# Reshaping a minibinder for a Rhodoferax STAS/SEC14 domain protein

The surface this binder covers is mostly helical. One target helix presents small alanines and threonines alongside a leucine and a phenylalanine, while a neighbouring stretch adds a patch of alanine and isoleucines. The target is a STAS/SEC14 domain-containing protein from Rhodoferax, and the 77-residue minibinder meets it mainly through its own second and third helices.

Target: MAYTINWERNGAYICYQDRVTFAEFMGAVLEIHADINYITTKYVIHDMLAASELDFSGLDMTAMVAHELGARFTNPGVRPAVVSSDPNMEASTRAFSDLTRLEVGFFSTVAQARAWVTAAPAQ

Starting binder: MKKMTLEEVLKRFEELKKEVEELDKNEELDPEEVFEEAAEVAGHLQYLFIMNKVPKELYERSVELAIAALKEVLKRR

Predicted complex (target, then binder):
């Protein structure tokens, strides 16, 4: 299984493992967007550190942008974060952030991502 | 976001289908405006699908309209 979705009190934590294609990444996003928990979600963390291979040669950036911008009418406050050491993933994350005009976190550790996504609400 | 009735969302969905079908042929249509409306309709249908008020296929088709409009936005930039 290329990913596992873990619903948390205020968000989703998705652990990607082994070989991950864009189709599988998009499948995880679609699963999140179809879940009733999405209505109250404050963050989505995409943890790709356990992925031995990231194959985004099938990347469809327009599909990803359209899905995300549509979903923001349902829940405008979601903070997406990506955890990876892959420079191609960083470039794709930056392109996505530019096209959506959304702030998308990109970090090399889960701890950094968690600090960022949980710091947004006043505590 | 203003909540829309199912009837209102379906009406806008049908209007968007026609607009998107003409986007690549009609340069007088503003693809950014069409995309913004398509994204809004997709969001409303996403919510309605989550609440079991519309089938998943309808939500998926609305996203396809948004994708088509976005492609035209990117072409004209």
């Amino acid at each position: 299984m290329a990913y596992t979705i873990n619903w948390e009190r205020n968000g989703a934590y998705i652990c990607y493992q082994d070989r991950v294609t864009f189709a599988e990444f998009m499948g995880a996003v679609l699963e999140i967007h179809a879940d009733i928990n999405y209505i109250t979600t404050k963050y989505v963390i995409h943890d790709m550190l356990a992925a031995s291979e990231l194959d985004f040669s099938g990347l469809d950036m327009t599909a990803m942008v359209a899905h995300e911008l549509g979903a923001r009418f349902t829940n405008p406050g979601v903070r997406p974060a990506v955890v990876s050491s892959d420079p191609n993933m960083e470039a794709s994350t930056r392109a996505f952030s530019d096209l959506t005009r959304l702030e998308v976190g990109f970090f090399s550790t889960v701890a950094q991502a968690r600090a960022w996504v949980t710091a947004a609400p006043a505590q | 976001m203003k909540k829309m009735t199912l009837e209102e969302v379906l009406k806008r969905f049908e209007e968007l289908k026609k607009e998107v079908e003409e986007l690549d042929k009609n340069e007088e249509l503003d693809p950014e405006e069409v995309f913004e409306e398509a994204a809004e309709v997709a969001g409303h249908l996403q919510y309605l699908f989550i609440m079991n008020k519309v089938p998943k296929e309808l939500y998926e088709r609305s996203v396809e309209l948004a994708i088509a409009a976005l492609k035209e936005v990117l072409k004209r930039r």

All structures and binding outcomes here are computed predictions, not measurements. Each trial replaces binder residues in the best design so far, called the working design, and is judged against it.

## Trial 1: Ala39→Ile, Gln46→Gly and Ile67→Gly

Binder Ala39 touches target Phe73, and Ile67 touches target Ala63. Binder Gln46 rests against target Ala71 and hydrogen-bonds to Thr74 and the His33 backbone. With all three replaced, is binding tighter, looser or the same?

Result: Predicted to be far looser. No reliable binding pose emerges. Lost hydrogen bonds and helix-weakening glycines are plausible causes, but their effects cannot be separated.

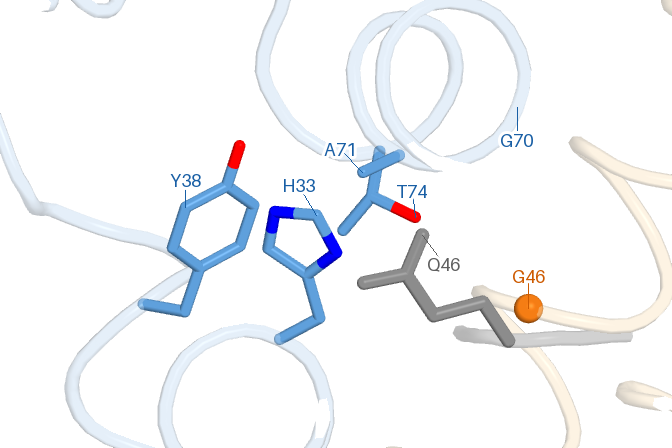
Gln46→Gly, with the old side chain gray, the new residue orange, and target His33, Ala71 and Thr74 among those in blue. The close-ups each come from a single predicted structure, whose polar contacts are dashed; some don't hold up in repeat predictions, and the text doesn't count them.

## Trial 2: Val63→Glu, Ile67→Pro and Leu70→Ile

Along binder helix 3, Val63 meets target His67, Ile67 meets target Ala63, and Leu70 meets target Thr62 and Val65. Does this trio help, hurt or make no difference?

Result: It hurts predicted binding. The binder's placement becomes uncertain. Proline, which breaks a helix's backbone hydrogen bonding, is a natural suspect, though the other replacements may contribute.

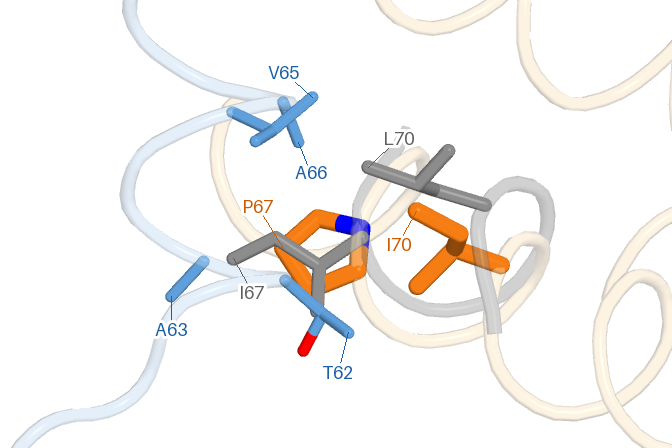
Ile67→Pro and Leu70→Ile beside target Thr62, Ala63, Val65 and Ala66.

## Trial 3: Ile50→Met

Ile50, on binder helix 2, nestles against target Ala34, Ile36 and Ile39. How does methionine here affect recognition of the target?

Result: Predicted recognition suffers badly. No dependable complex forms. Methionine is also hydrophobic, but its slender, flexible chain may fill this patch less well than a compact, branched one.

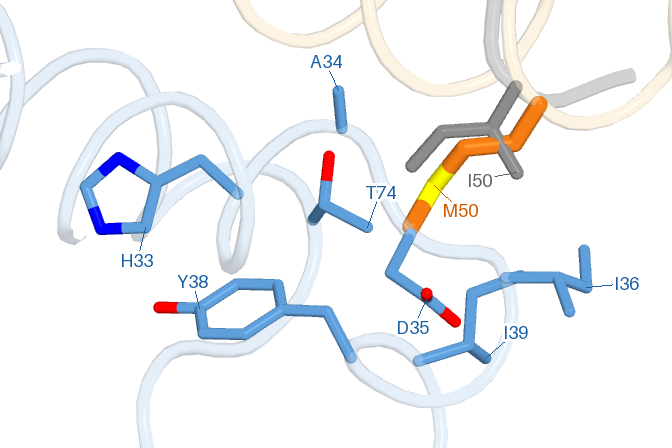
Ile50→Met near target Ala34, Ile36 and Ile39.

## Trial 4: Ala39→Val

Ala39, on binder helix 2, offers only a methyl group to target Phe73. What is the verdict on valine: tighter, looser or the same?

Result: Tighter, by prediction. Val39 keeps target Phe73 and reaches Leu69, although binder Phe35 loses touch with target Ala66. The larger side chain probably buries more hydrophobic surface. Val39 joins the working design.

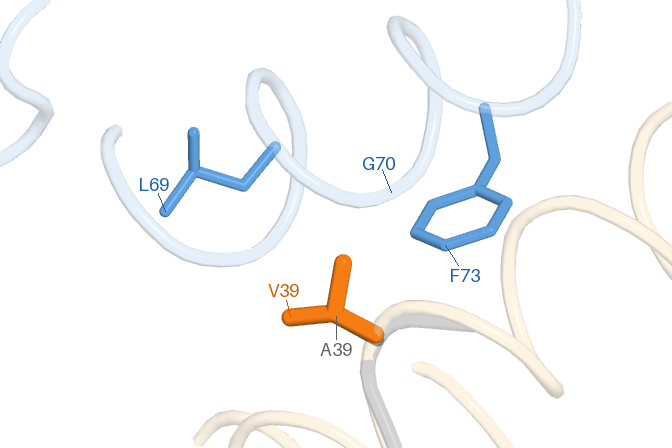
Ala39→Val with target Leu69, Gly70 and Phe73.

## Trial 5: Leu74→His

Leu74, late in binder helix 3, only grazes target Thr62 and Leu99. Is histidine helpful, harmful or neutral?

Result: Very harmful to modelled binding. His74 still brushes target Thr62 but no longer Leu99. So faint a contact hardly explains so large a loss.

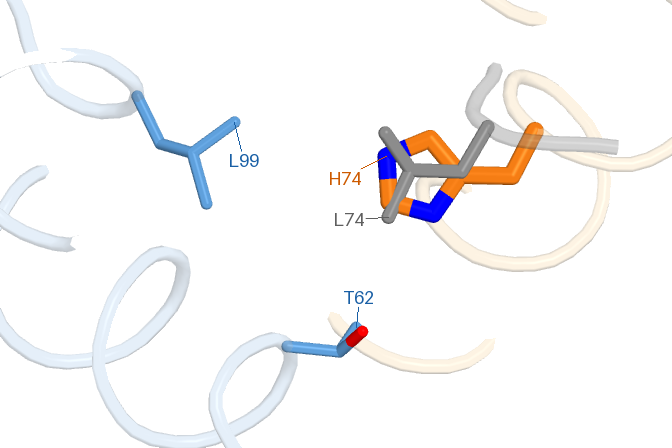
Leu74→His alongside target Thr62 and Leu99.

## Trial 6: Glu40→Asn

Glu40, on binder helix 2, lies against the ring of target Phe73. What happens to recognition with asparagine?

Result: It is predicted to fall sharply. The binder finds no convincing position. Asparagine is shorter, uncharged and less comfortable in a helix, so it may weaken both the ring contact and the helix presenting it.

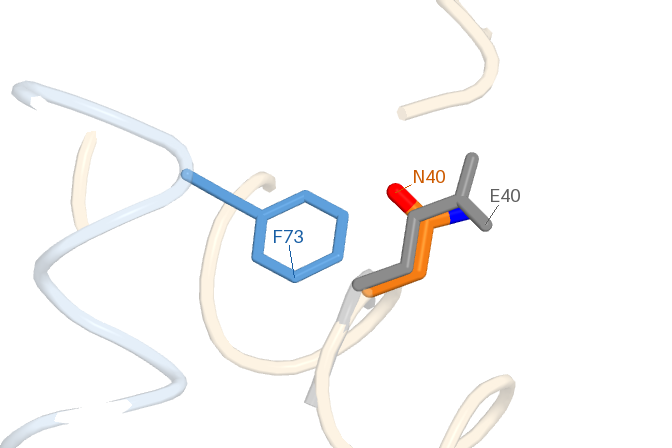
Glu40→Asn next to target Phe73.

## Trial 7: Lys71→Leu

Lys71, on binder helix 3, leans on target Thr62. Does leucine make binding tighter, looser or no different?

Result: Much looser in the prediction. Leu71 still touches target Thr62, so the contacts leave the loss unexplained. Lysine's charge may simply suit this end of the interface better.

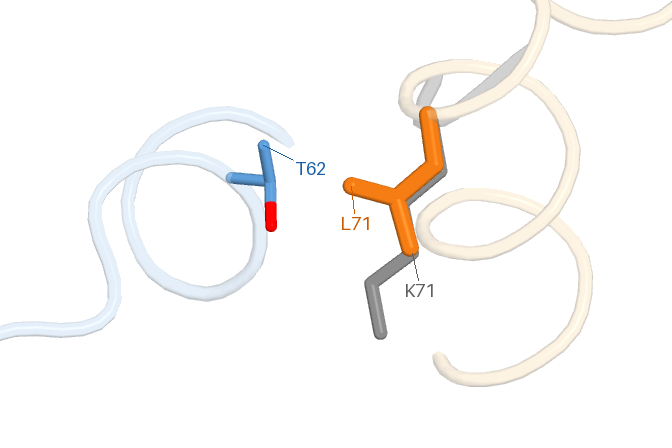
Lys71→Leu beside target Thr62.

## Trial 8: Tyr59→Phe

Tyr59, on binder helix 3, has only glancing contact with target His33 and His67. Phenylalanine removes just its hydroxyl group. Does that help, hurt or change nothing?

Result: It hurts computed binding severely. The pose is no longer well defined. The hydroxyl may have a polar role near the histidines or within the binder, but the contacts do not establish one.

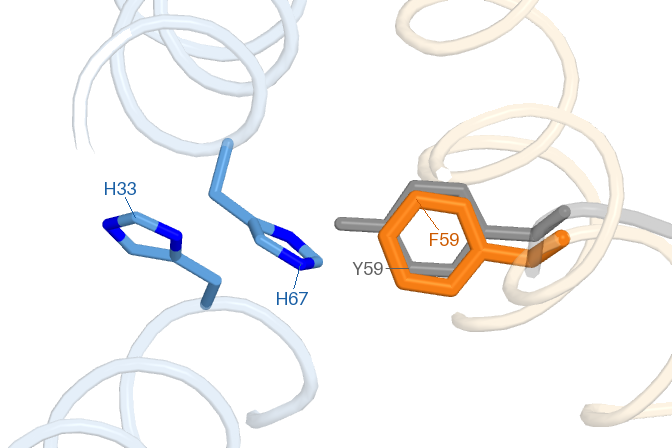
Tyr59→Phe with target His33 and His67.

## Trial 9: Met1→Asp

Met1, in the binder's opening loop, rests on target Thr74 in the working design. How does recognition respond to aspartate?

Result: Modelled recognition suffers. Asp1 makes no lasting target contact, and target Phe73 now meets binder His44 while losing binder Val39. A short, charged side chain may unsettle the packing around that ring.

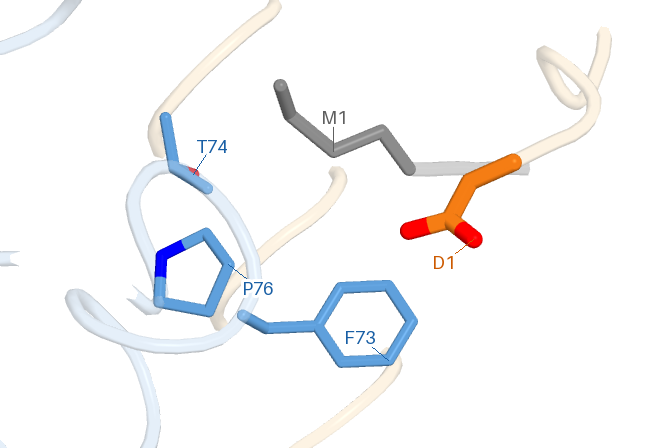
Met1→Asp with target Phe73, Thr74 and Pro76.

## Trial 10: Leu70→Gln

Leu70, on binder helix 3, covers target Thr62 and Val65. With glutamine, is binding tighter, looser or unchanged?

Result: Expected to be far looser. No trustworthy pose remains. Glutamine's amide needs hydrogen-bond partners, so it is probably a poor substitute for leucine against the target's nonpolar valine.

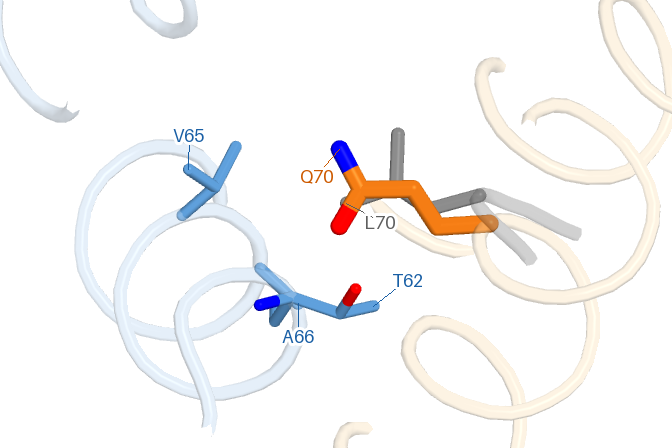
Leu70→Gln near target Thr62, Val65 and Ala66.

## Trial 11: Ile50→Leu

Binder Ile50 sits on target Ala34, Ile36 and Ile39. Leucine is the same size but branches one carbon farther from the backbone. Is it a help, a hindrance or neutral?

Result: It helps predicted binding. Leu50 holds those contacts and adds target Asp35. Given methionine's poor showing, shape seems to matter here: leucine keeps a branched, hydrophobic tip and also suits a helix better than isoleucine. Leu50 is carried forward with Val39.

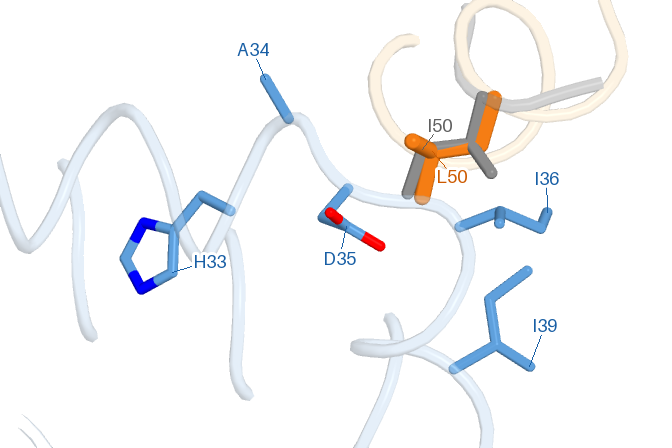
Ile50→Leu beside target Ala34, Asp35, Ile36 and Ile39.

## Trial 12: Met1→Lys

Binder Met1 now lies against target Phe73. What does lysine do to recognition?

Result: Predicted recognition looks essentially the same. Lys1 merely skims target Pro76, so methionine's contact appears dispensable. Aspartate's earlier cost may reflect its negative charge or shorter reach. Met1 stays.

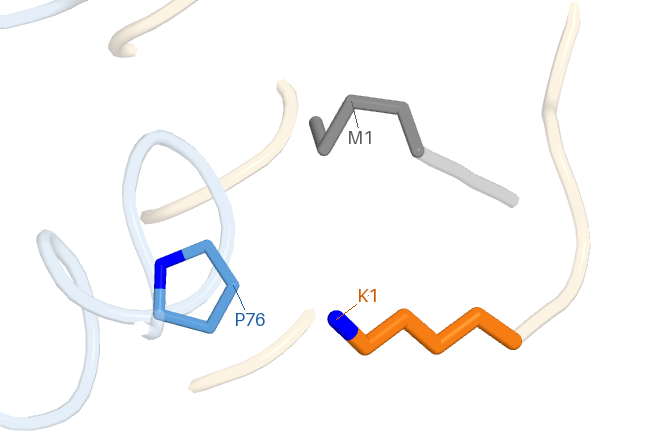
Met1→Lys near target Pro76, with the old binder laid onto the new pose.

## Trial 13: His44→Asn

His44, on binder helix 2, also touches target Phe73 in the working design. Is binding with asparagine tighter, looser or the same?

Result: About the same, as modelled. Asn44 has no persistent target contact, suggesting that other binder residues cover the ring well enough. The working design keeps His44.

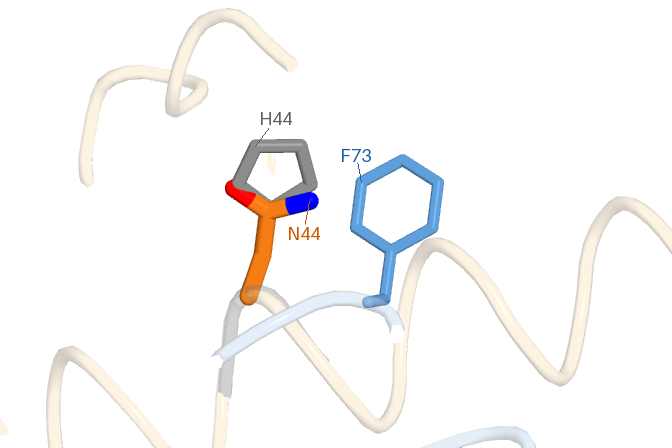
His44→Asn with target Phe73.

## Trial 14: Gly43→Arg, Gln46→Tyr and Val63→Thr

The backbone of Gly43, on binder helix 2, hydrogen-bonds to target Thr74. Binder Gln46 bonds to target Thr74 and the His33 backbone while touching Tyr38 and Ala71. Binder Val63 meets target Ala66 and His67. Do the replacements help, hurt or leave binding alone?

Result: They hurt greatly in the prediction. The binder has no clear placement. Bulky arginine and tyrosine may crowd the closely fitted, hydrogen-bonded centre, although no single replacement can be blamed.

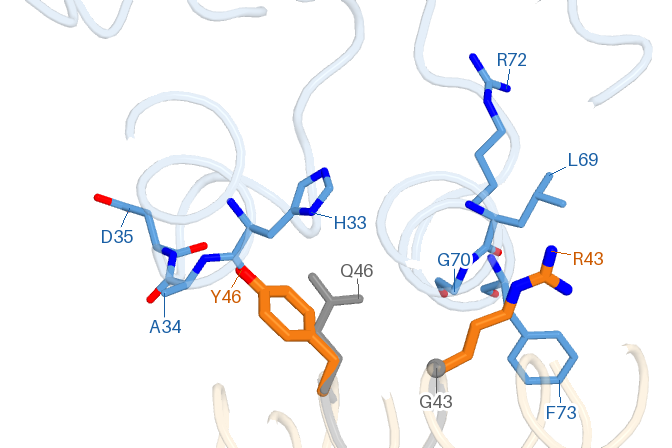
Gln46→Tyr and Gly43→Arg laid onto the earlier design's pose, near target His33, Ala34, Gly70 and Phe73.

## Trial 15: Glu27→Pro, Leu29→Met and Val39→Leu

Binder loop residues Glu27 and Leu29 have no regular contact with the target, while Val39 at this stage touches target Leu69. How does this combination affect recognition?

Result: Predicted recognition improves. Leu39 spans target Ala66, Leu69 and Phe73, while binder Pro27 and Met29 remain off the interface. Broader hydrophobic packing is an appealing explanation, but the loop replacements could also contribute by shaping the binder. All three enter the working design.

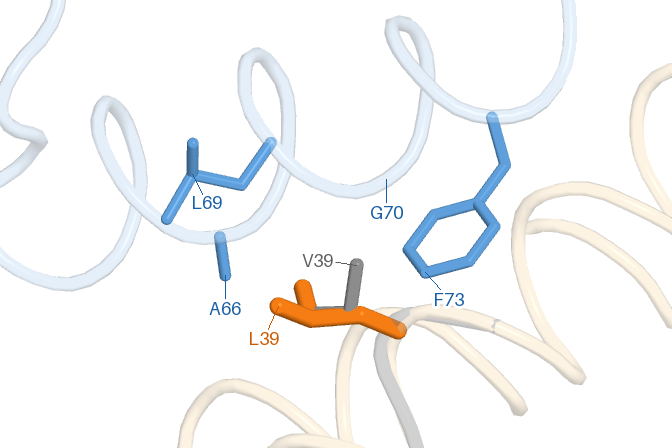
Val39→Leu with target Ala66, Leu69, Gly70 and Phe73.

## Trial 16: Leu39→Met

Binder Leu39 bridges target Ala66, Leu69 and Phe73. What is the verdict on methionine: tighter, looser or the same?

Result: Looser, by prediction. Met39 retains target Leu69 and Phe73 but gives up Ala66, which binder Phe35 picks up. Leucine's forked tip probably fits this surface more snugly than a flexible, unbranched chain.

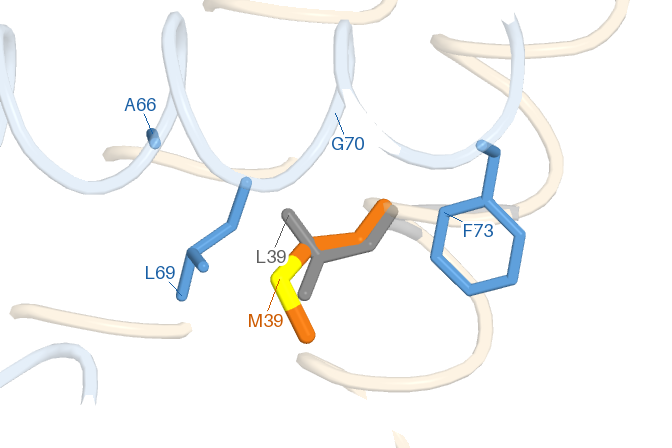
Leu39→Met beside target Ala66, Leu69 and Phe73.

## Trial 17: Gly43→Glu, Val63→Gly and Ile67→Gly

Binder Gly43 makes its backbone hydrogen bond to target Thr74, Val63 touches target Ala66 and His67, and binder Ile67 touches target Ala63. Is this set helpful, harmful or neutral?

Result: Very harmful to predicted binding. No settled pose appears. Glutamate may crowd a close approach between helices, while the glycines remove hydrophobic side chains and probably loosen helix 3. Their separate shares are unknown.

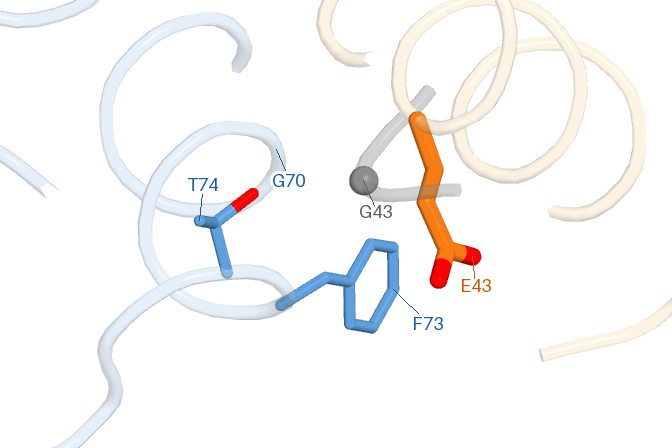
Gly43→Glu near target Gly70, Phe73 and Thr74.

## Trial 18: Met51→Val

Met51, on binder helix 2, just brushes target Ile36 and Ile39. Does valine alter how well the binder recognises the target?

Result: Computed recognition is essentially unchanged. Val51 makes no sustained contact, suggesting that this position, unlike its neighbour at 50, contributes little. Met51 remains.

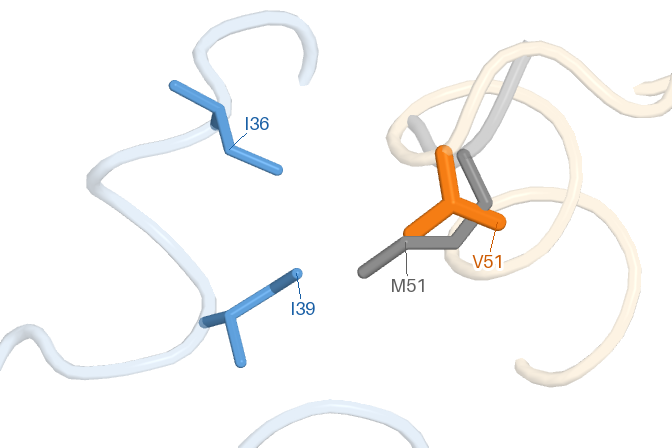
Met51→Val with target Ile36 and Ile39.

## Trial 19: Leu39→Ala

Binder Leu39 lies across target Ala66, Leu69 and Phe73. Does restoring the original alanine help, hurt or make no difference?

Result: It hurts modelled binding. Ala39 reaches only target Phe73. Target Ala66 trades binder Val63 for binder Phe35 and Ile67, and binder Tyr47 gains target Thr74, but these shifts apparently cannot make up for the lost packing. This isolates leucine's advantage over alanine, and Leu39 stays.

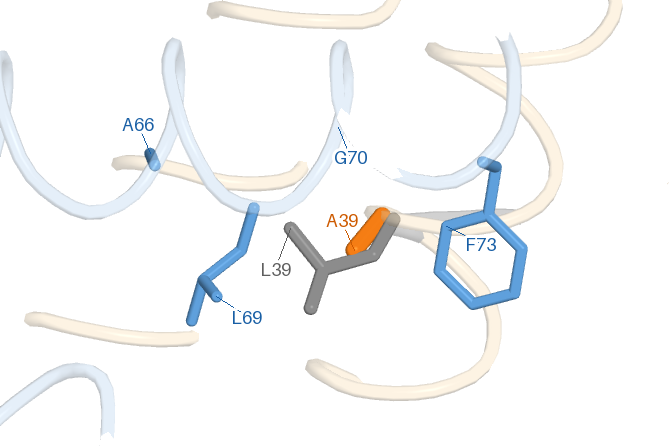
Leu39→Ala alongside target Ala66, Leu69 and Phe73.

## The final design: Glu27→Pro, Leu29→Met, Ala39→Leu and Ile50→Leu

The best design overall carries these four replacements. It is predicted to bind far better than the starting binder, and its interface is modelled with confidence.

Final binder: MKKMTLEEVLKRFEELKKEVEELDKNPEMDPEEVFEEALEVAGHLQYLFLMNKVPKELYERSVELAIAALKEVLKRR

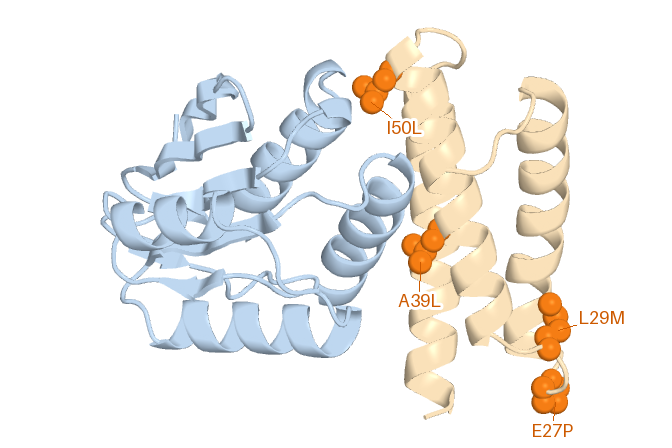
The final complex, with the target pale blue, the binder pale orange and side chains that differ from the start as orange spheres.

## What this target wants from a binder

The predictions favor branched, hydrophobic side chains at two sites on binder helix 2. Leucine at 39 covers target Ala66, Leu69 and Phe73, and leucine at 50 covers target Ala34, Asp35, Ile36 and Ile39. Methionine does worse at both, so hydrophobicity alone seems insufficient. Binder Phe35, Glu40, Tyr47 and Phe49 supply the surrounding packing.

Between the leucines, the favored designs keep tiny Gly43 and polar Gln46, which hydrogen-bond to target Thr74 and, for Gln46, the target's His33 backbone. On binder helix 3, they keep nonpolar Val63, Ile67 and Leu70 against the target helix from Thr62 to His67. Of these five binder positions, only 70 is tested alone, and glutamine there is strongly disfavored.

The predictions also argue against combinations that put bulk at binder position 43, or new glycines or prolines into the contact helices. Binder Glu40, Tyr59, Lys71 and Leu74 are best left alone, since the one replacement tried at each is costly despite modest contacts. There is more freedom at binder positions 44 and 51, and at position 1, which tolerates lysine but not aspartate.